The starting design is a nanobody (VHH) set against a DUF3379 domain-containing protein from Lachnospiraceae, possibly just one domain of it. All structures and binding effects here come from computation, not from experiment.

Target sequence: MEETYVITTDGIMKKDEASGSVVREISTKEELEDLIERIPYIQTLQAPNSKFRKERYQMALDECDDIEWVKIIKSVYLRMKEKRYDEFEVEYADRAKAFLYKEIAIRFEIPFGEVEEFLNKTIQKGLKEF

Starting nanobody: QVQLVETGGGLVQAGGSLRLSCVASGGTLNILIMGWFRQAPGKERDFVAGINIDIGDTYYQDSVKGRFTISRDNAKNTVYLQMNSLKPEDTAVYYCKALASDDRNAKPIYPVWGRGTLVTVSS

Backbone model:
Amino acid sequence: MEETYVITTDGIMKKDEASGSVVREISTKEELEDLIERIPYIQTLQAPNSKFRKERYQMALDECDDIEWVKIIKSVYLRMKEKRYDEFEVEYADRAKAFLYKEIAIRFEIPFGEVEEFLNKTIQKGLKEF
Amino acid sequence: QVQLVETGGGLVQAGGSLRLSCVASGGTLNILIMGWFRQAPGKERDFVAGINIDIGDTYYQDSVKGRFTISRDNAKNTVYLQMNSLKPEDTAVYYCKALASDDRNAKPIYPVWGRGTLVTVSS
Repeated sequence: MEETYVITTDGIMKKDEASGSVVREISTKEELEDLIERIPYIQTLQAPNSKFRKERYQMALDECDDIEWVKIIKSVYLRMKEKRYDEFEVEYADRAKAFLYKEIAIRFEIPFGEVEEFLNKTIQKGLKEF
Repeated sequence: QVQLVETGGGLVQAGGSLRLSCVASGGTLNILIMGWFRQAPGKERDFVAGINIDIGDTYYQDSVKGRFTISRDNAKNTVYLQMNSLKPEDTAVYYCKALASDDRNAKPIYPVWGRGTLVTVSS
């Protein structure tokens, strides 16, 4: 018997344990495989200042969409690399990771704490053959 | 239609340096990634170096790490390959490649190749 997982406002949980607030079922493994191959090419979010950036991150998070979560994560990565991020950005990236990495952990049967390394290795391997 | 033009190839002695340039033109498309491949006589075209245009991350073939540096100038839609400590085995036609899209979600992605520039490293 296959267990169904859903995204709720409180996180990802089994469908039979969720009460109200279900947004959608988690993405399939095939959808996540396609997403992972696309991660390097999804463009970061643009905003003219911190107020609009926070609003843009909140809108992206509210979409409950894999691509939008990737946009947040990559945008914060870029700004941290350039040493010009705001503290609120880390919180949004962590929230997006909490959803996206959990989907990946479930579908790929990988511990949550190992997901980021798995993604980095998979992405780097593909980039040397673009 | 995106077009790529390479310049900077030529003849150089072993141990020398060259800088290749690749200029992208042809509209307002999103260039996602640009990089260099090379093809030596009688060999397959091999990856050399790449750069993500949006975030600036770089990646290299192991044999060129520490000798070659890829960089970008987004204002000029140009990518550079600085090649130092050149060896005769670096002799090849160097091709610029880009992945482009008309969508910020990168759907669809299409490749573009330049015509190539010859690099000859004499011993």

Residues are numbered sequentially along each chain, not by an antibody scheme. The binder's Leu32 and Ile33 (CDR1) and Leu99, Ala106 and Ile109 (CDR3) gather around target Tyr41. Ile33 and Leu99 also join framework Phe37 and Phe47 against Phe130, the target's last residue. The binder's CDR2 and CDR3 both hydrogen-bond to the target loop carrying Gln43 and Thr44, and CDR2 also reaches the target helix bearing Tyr77 and Lys81.

Each round mutates the template, meaning the best design so far, and is compared with it.

## Round 1

What happens with serine in place of Leu32 in CDR1 and methionine in place of Gly56 in CDR2?

Result: The pair is predicted to be severely damaging, and the template stays. No reliable binding arrangement emerges. Leu32 rests against target Tyr41, and small, polar serine probably covers that ring poorly. Methionine adds bulk where glycine only grazes target Lys81.

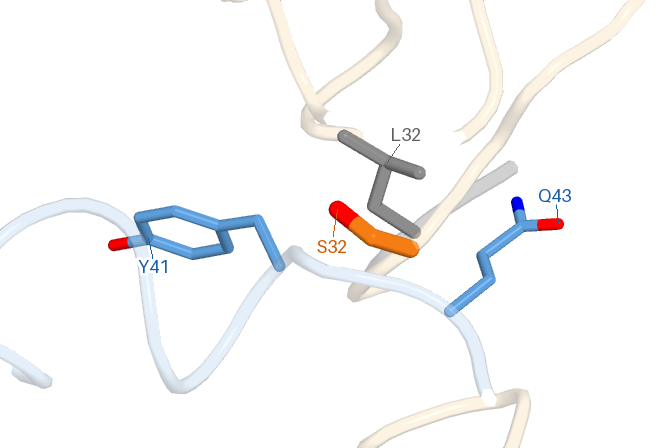
Serine in place of Leu32 near target Tyr41 and Gln43, with the old side chain gray, the new one orange and target residues blue. These views use one predicted model apiece and draw its polar contacts as dashes; the discussion ignores those that don't recur across predictions.

## Round 2

How does the binder fare with glutamate in place of Ile33, tyrosine in place of Asp54 and tyrosine in place of Arg104?

Result: Heavy damage is predicted, with no dependable pose, so the mutations are dropped. Glutamate puts a charge where Ile33 meets the rings of target Tyr41 and Phe130. The tyrosines replace two residues that hydrogen-bond to target Thr44. Any of the three could be responsible.

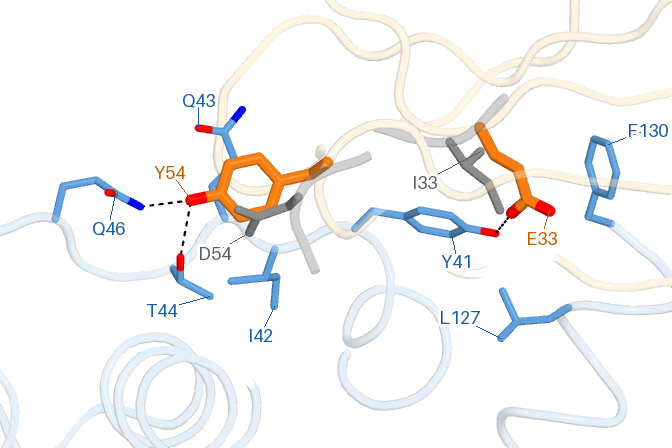
Tyrosine in place of Asp54 and glutamate in place of Ile33, with target Tyr41, Gln43, Thr44 and Phe130.

## Round 3

What follows from glutamate in place of Asp54, aspartate in place of Ile55 and arginine in place of Lys107?

Result: This set is predicted to be advantageous and becomes the template. Glu54 preserves aspartate's hydrogen bonds to target Thr44. Asp55 gives up isoleucine's packing on target Tyr77 and Leu78 but keeps the backbone hydrogen bond to target Lys81, whose positive charge may suit an acidic neighbor. Arg107 now lies against target Arg38 despite their like charges, and binder Tyr59 gains contact with target Gln124.

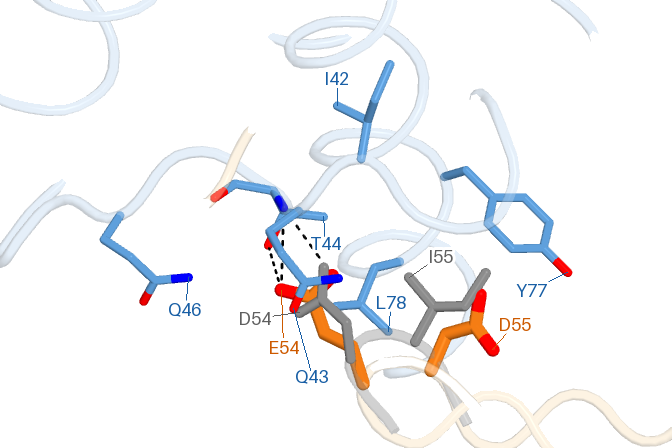
Glutamate in place of Asp54 and aspartate in place of Ile55, with target Gln43, Thr44, Tyr77 and Leu78.

## Round 4

What about phenylalanine in place of Gly35 and serine in place of Ala106?

Result: The combination is predicted to be very damaging and is set aside. The binder finds no trustworthy position. Gly35 just brushes target Phe130, so there may be little room for a ring. Serine brings a hydroxyl to the spot where Ala106 sits on target Tyr41.

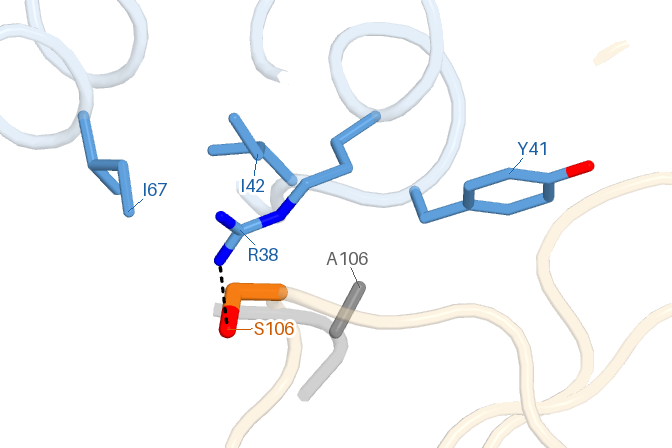
Serine in place of Ala106, with target Arg38, Tyr41, Ile42 and Ile67.

## Round 5

What is the effect of asparagine in place of Glu54 and serine in place of Arg104?

Result: The mutations are predicted to be damaging, leaving the template unchanged. Both positions lose their hydrogen bonds to target Thr44, although Ser104 still pairs its backbone with that of target Gln43. Binder Asp55 and Asp57 also lose hydrogen bonds to target Lys81 and Tyr77, respectively, suggesting that CDR2 loosens more widely.

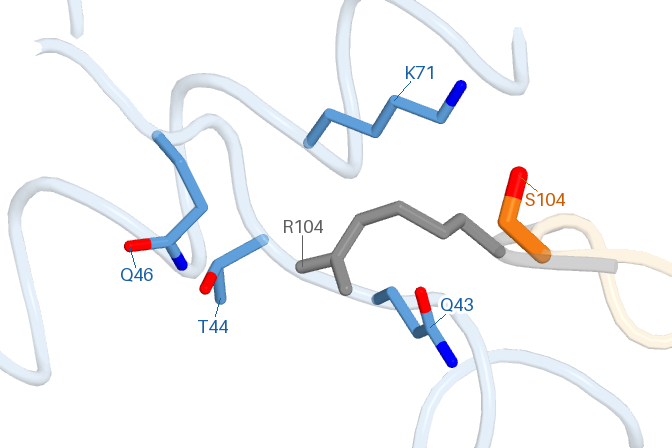
Serine in place of Arg104, with target Gln43, Thr44, Gln46 and Lys71.

## Round 6

How does CDR2 respond to leucine in place of Asn52 and tryptophan in place of Ile53?

Result: Together they are predicted to be advantageous, and both enter the template. Asn52 hydrogen-bonds to the backbone of target Pro40; leucine trades that bond for packing against target Pro40, Tyr41 and Leu127, a largely nonpolar patch that plausibly suits it. Position 53 makes no lasting target contact before or after, so tryptophan's contribution is unclear.

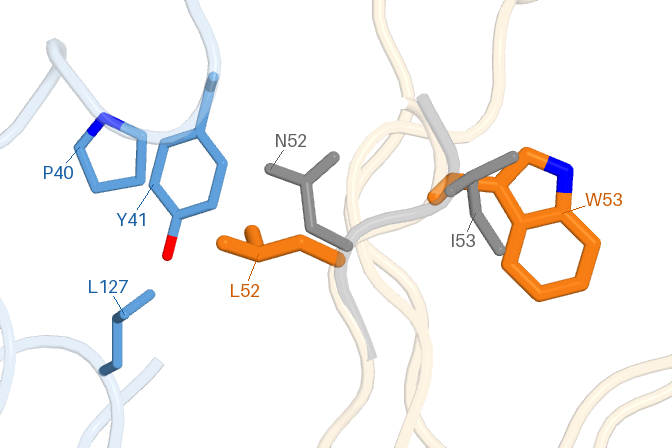
Leucine in place of Asn52 and tryptophan in place of Ile53, with target Pro40, Tyr41 and Leu127.

## Round 7

What comes of serine in place of Asp57 and proline in place of Arg104?

Result: The prediction is strongly damaging, and neither is kept. Serine loses Asp57's salt bridge to target Lys81 and its hydrogen bond to target Tyr77. Proline, which has no backbone NH to donate, still touches target Gln43 but lacks arginine's hydrogen bonds to that residue and to target Thr44.

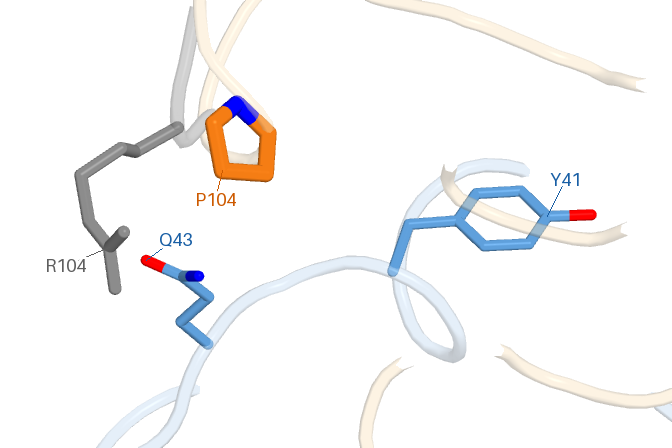
Proline in place of Arg104 near target Tyr41 and Gln43, with the old binder laid onto the new pose.

## Round 8

What happens with isoleucine in place of Leu52 and valine in place of Ala106?

Result: These are predicted to be highly damaging, so the template stands. Ile52 retains target Leu127 but loses Pro40 and Tyr41. Val106 touches target Tyr41 and Ile42 but loses alanine's packing and backbone hydrogen bond with target Arg38. Binder Arg104 also lets go of target Gln43. Both new side chains branch close to the backbone, which may fit these sites badly.

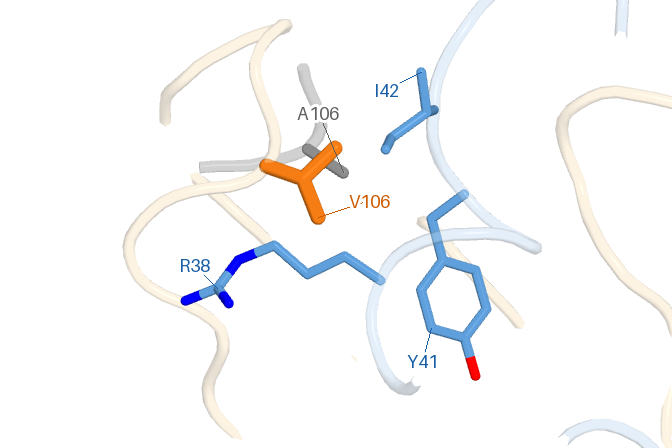
Valine in place of Ala106, with target Arg38, Tyr41 and Ile42.

## Round 9

How does the design fare with serine in place of Gly35, tyrosine in place of Leu99 and serine in place of Asn105?

Result: The trio is predicted to be severely damaging and is discarded. No credible pose is found. Tyrosine may crowd Leu99's position against target Tyr41 and Phe130, close to where Ser35 also adds a side chain. Ser105 may be too short to reproduce asparagine's packing on target Ile67 and hydrogen bond to target Lys71.

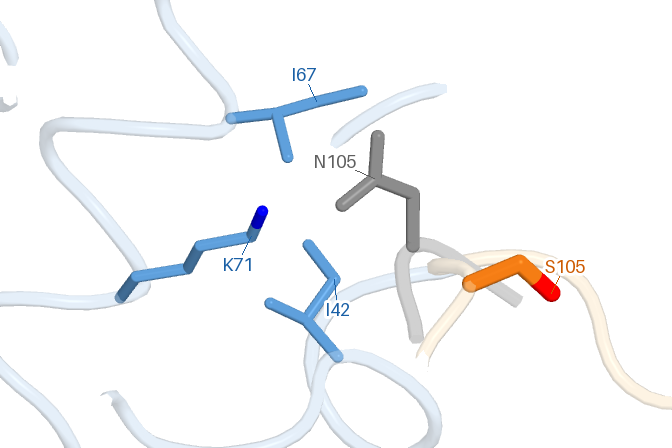
Serine in place of Asn105, with target Ile42, Ile67 and Lys71.

## Round 10

What follows from glycine in place of Tyr59 and tyrosine in place of Asn105?

Result: A large, damaging effect is predicted, and the template is retained. Glycine removes the ring that rests on target Leu127, and nearby binder Tyr60 and Asp62 lose their polar links to target Lys128. Tyr105 leans on target Lys71 without asparagine's hydrogen bond, and its position no longer contacts target Ile67.

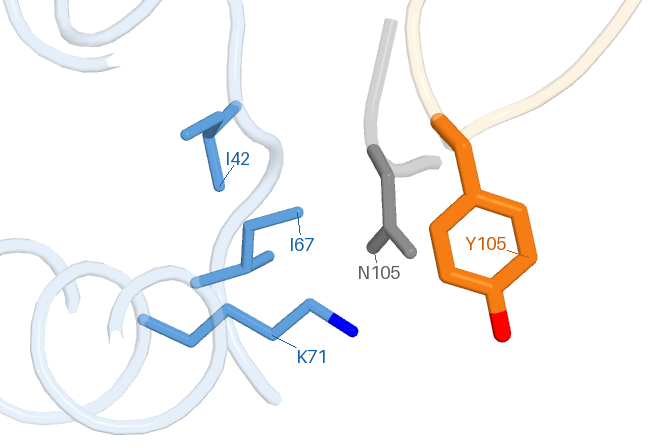
Tyrosine in place of Asn105, with target Ile42, Ile67 and Lys71.

## Round 11

How does CDR1 respond to leucine in place of Ile31 and threonine in place of Leu32?

Result: This pair is predicted to be damaging and goes no further. Position 31 loses a faint contact with target Gln43, and binder Tyr60 loses its backbone hydrogen bond to target Lys128. Thr32 still meets target Tyr41, perhaps with less nonpolar surface, but the contacts explain little.

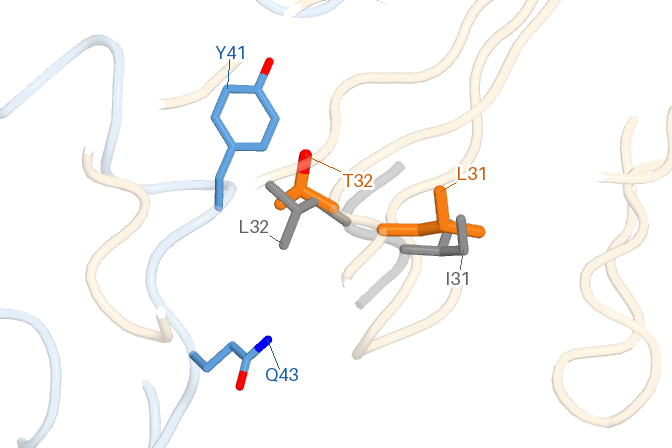
Threonine in place of Leu32 and leucine in place of Ile31, with target Tyr41 and Gln43.

## Round 12

What is the effect of isoleucine in place of Asn30 and serine in place of Pro108?

Result: The change is predicted to be advantageous, giving a new template. Ile30 packs against target Gln43, which asparagine only skims. Position 108 has no steady contact either way, though serine may relax CDR3. Neighboring Arg107 draws back from target Arg38, possibly easing charge repulsion. Binder Tyr60's bond to target Lys128 disappears here too, so it seems dispensable.

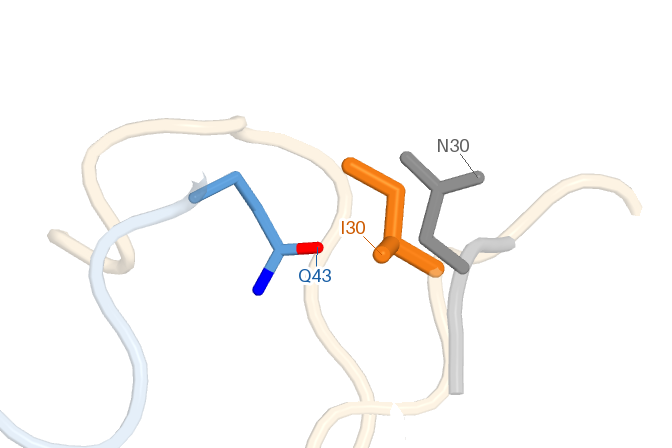
Isoleucine in place of Asn30, with target Gln43.

## Round 13

What comes of tyrosine in place of Ile33, valine in place of Leu99 and tyrosine in place of Arg107?

Result: All told, they are predicted to be very damaging and are not adopted. The binder takes a different pose. Positions 33 and 99 leave target Tyr41 and Phe130 for Leu127. Tyr107 settles against target Ile39, Ile73, Lys74 and Tyr77 and hydrogen-bonds to target Tyr101, but this apparently cannot make up for the lost aromatic contacts.

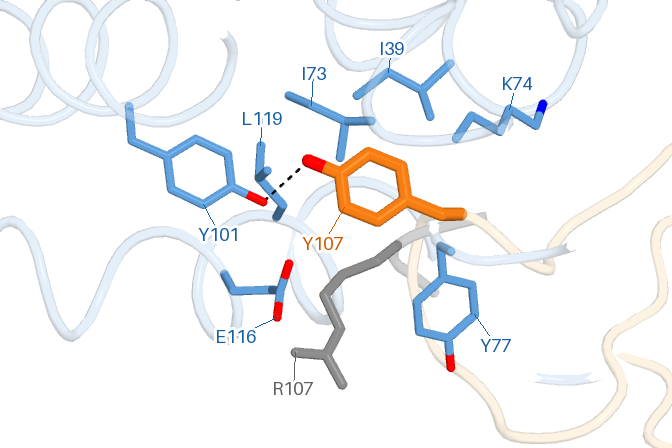
Tyrosine in place of Arg107 near target Ile39, Ile73, Lys74, Tyr77 and Tyr101, with the old binder laid onto the new pose.

## Round 14

What about proline in place of Ile33, asparagine in place of Leu52 and isoleucine in place of Asp55?

Result: Major damage is predicted, and the template holds. Pro33 keeps contact with target Tyr41 and Phe130, though it may strain CDR1. The other two mutations restore starting residues: Asn52 swaps leucine's packing for the hydrogen bond to target Pro40, and Ile55 rests on target Lys74, Tyr77 and Leu78. The outcome fits the preferences suggested by rounds 3 and 6, without isolating either.

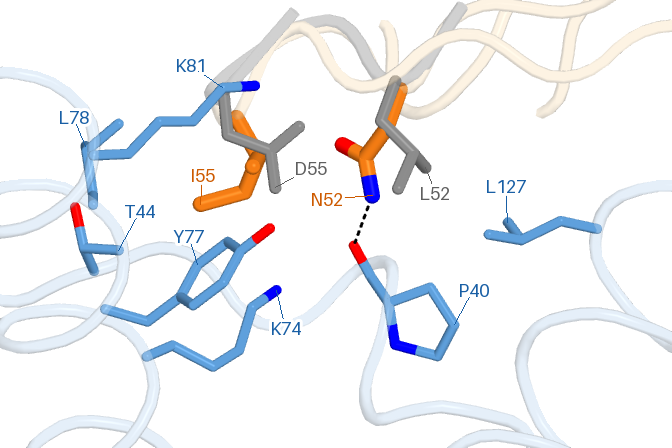
Isoleucine in place of Asp55 and asparagine in place of Leu52, with target Pro40, Lys74, Tyr77, Leu78 and Leu127.

## Round 15

What happens with asparagine in place of Glu54, serine in place of Asp57 and proline in place of Arg104?

Result: The set is predicted to be strongly damaging and is left behind. Asn54 bonds to the backbone of target Pro40 instead of Thr44, Ser57 loses target Tyr77 and Lys81, and Pro104 merely grazes the target loop. Binder Asp55 also releases target Lys81, so much of the polar network is gone.

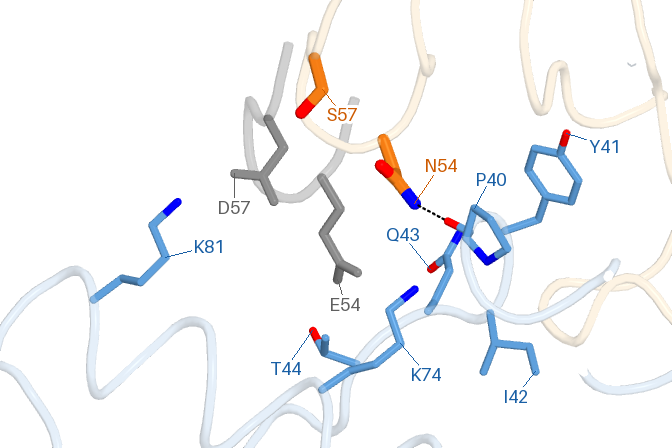
Asparagine in place of Glu54 and serine in place of Asp57, with target Pro40, Gln43, Thr44 and Lys81.

## What this target wants

The best design is the template from round 12, which also carries the mutations of rounds 3 and 6. It has a confidently modelled interface and is predicted to be far better than the start.

Final nanobody: QVQLVETGGGLVQAGGSLRLSCVASGGTLIILIMGWFRQAPGKERDFVAGILWEDGDTYYQDSVKGRFTISRDNAKNTVYLQMNSLKPEDTAVYYCKALASDDRNARSIYPVWGRGTLVTVSS

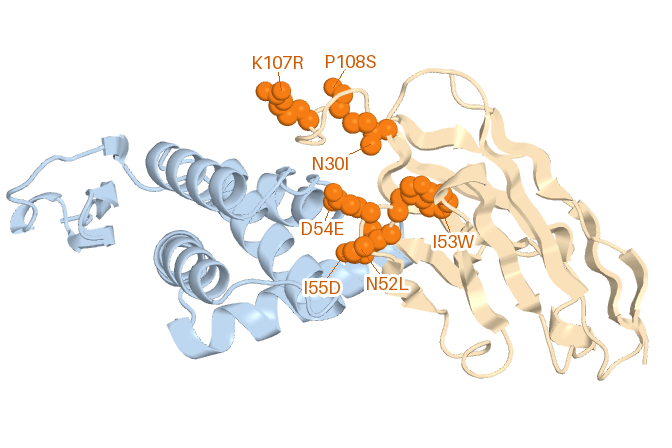
The whole final complex, with the target pale blue, the binder pale orange and side chains that differ from the start as orange spheres.

Because mutations always come in groups, preferences at single positions are inferences. The predictions favor a nonpolar core around target Tyr41 and Phe130, built from binder Leu32, Ile33, Leu52, Leu99, Ala106 and Ile109 with framework Phe37 and Phe47. Binder Ile30 on target Gln43 and Tyr59 on target Leu127 extend that packing.

Around the core, they favor specific polar partners on the binder: an acidic residue at 54 and arginine at 104 for the target's Gln43–Thr44 loop, aspartates at 55 and 57 near target Lys81, and asparagine at 105 for target Lys71.

They disfavor charge, hydroxyls or extra bulk in the core, any side chain at binder position 35, branching near the backbone at 52 or 106, and replacements that give up the hydrogen bonds to target Thr44 or the salt bridge to target Lys81.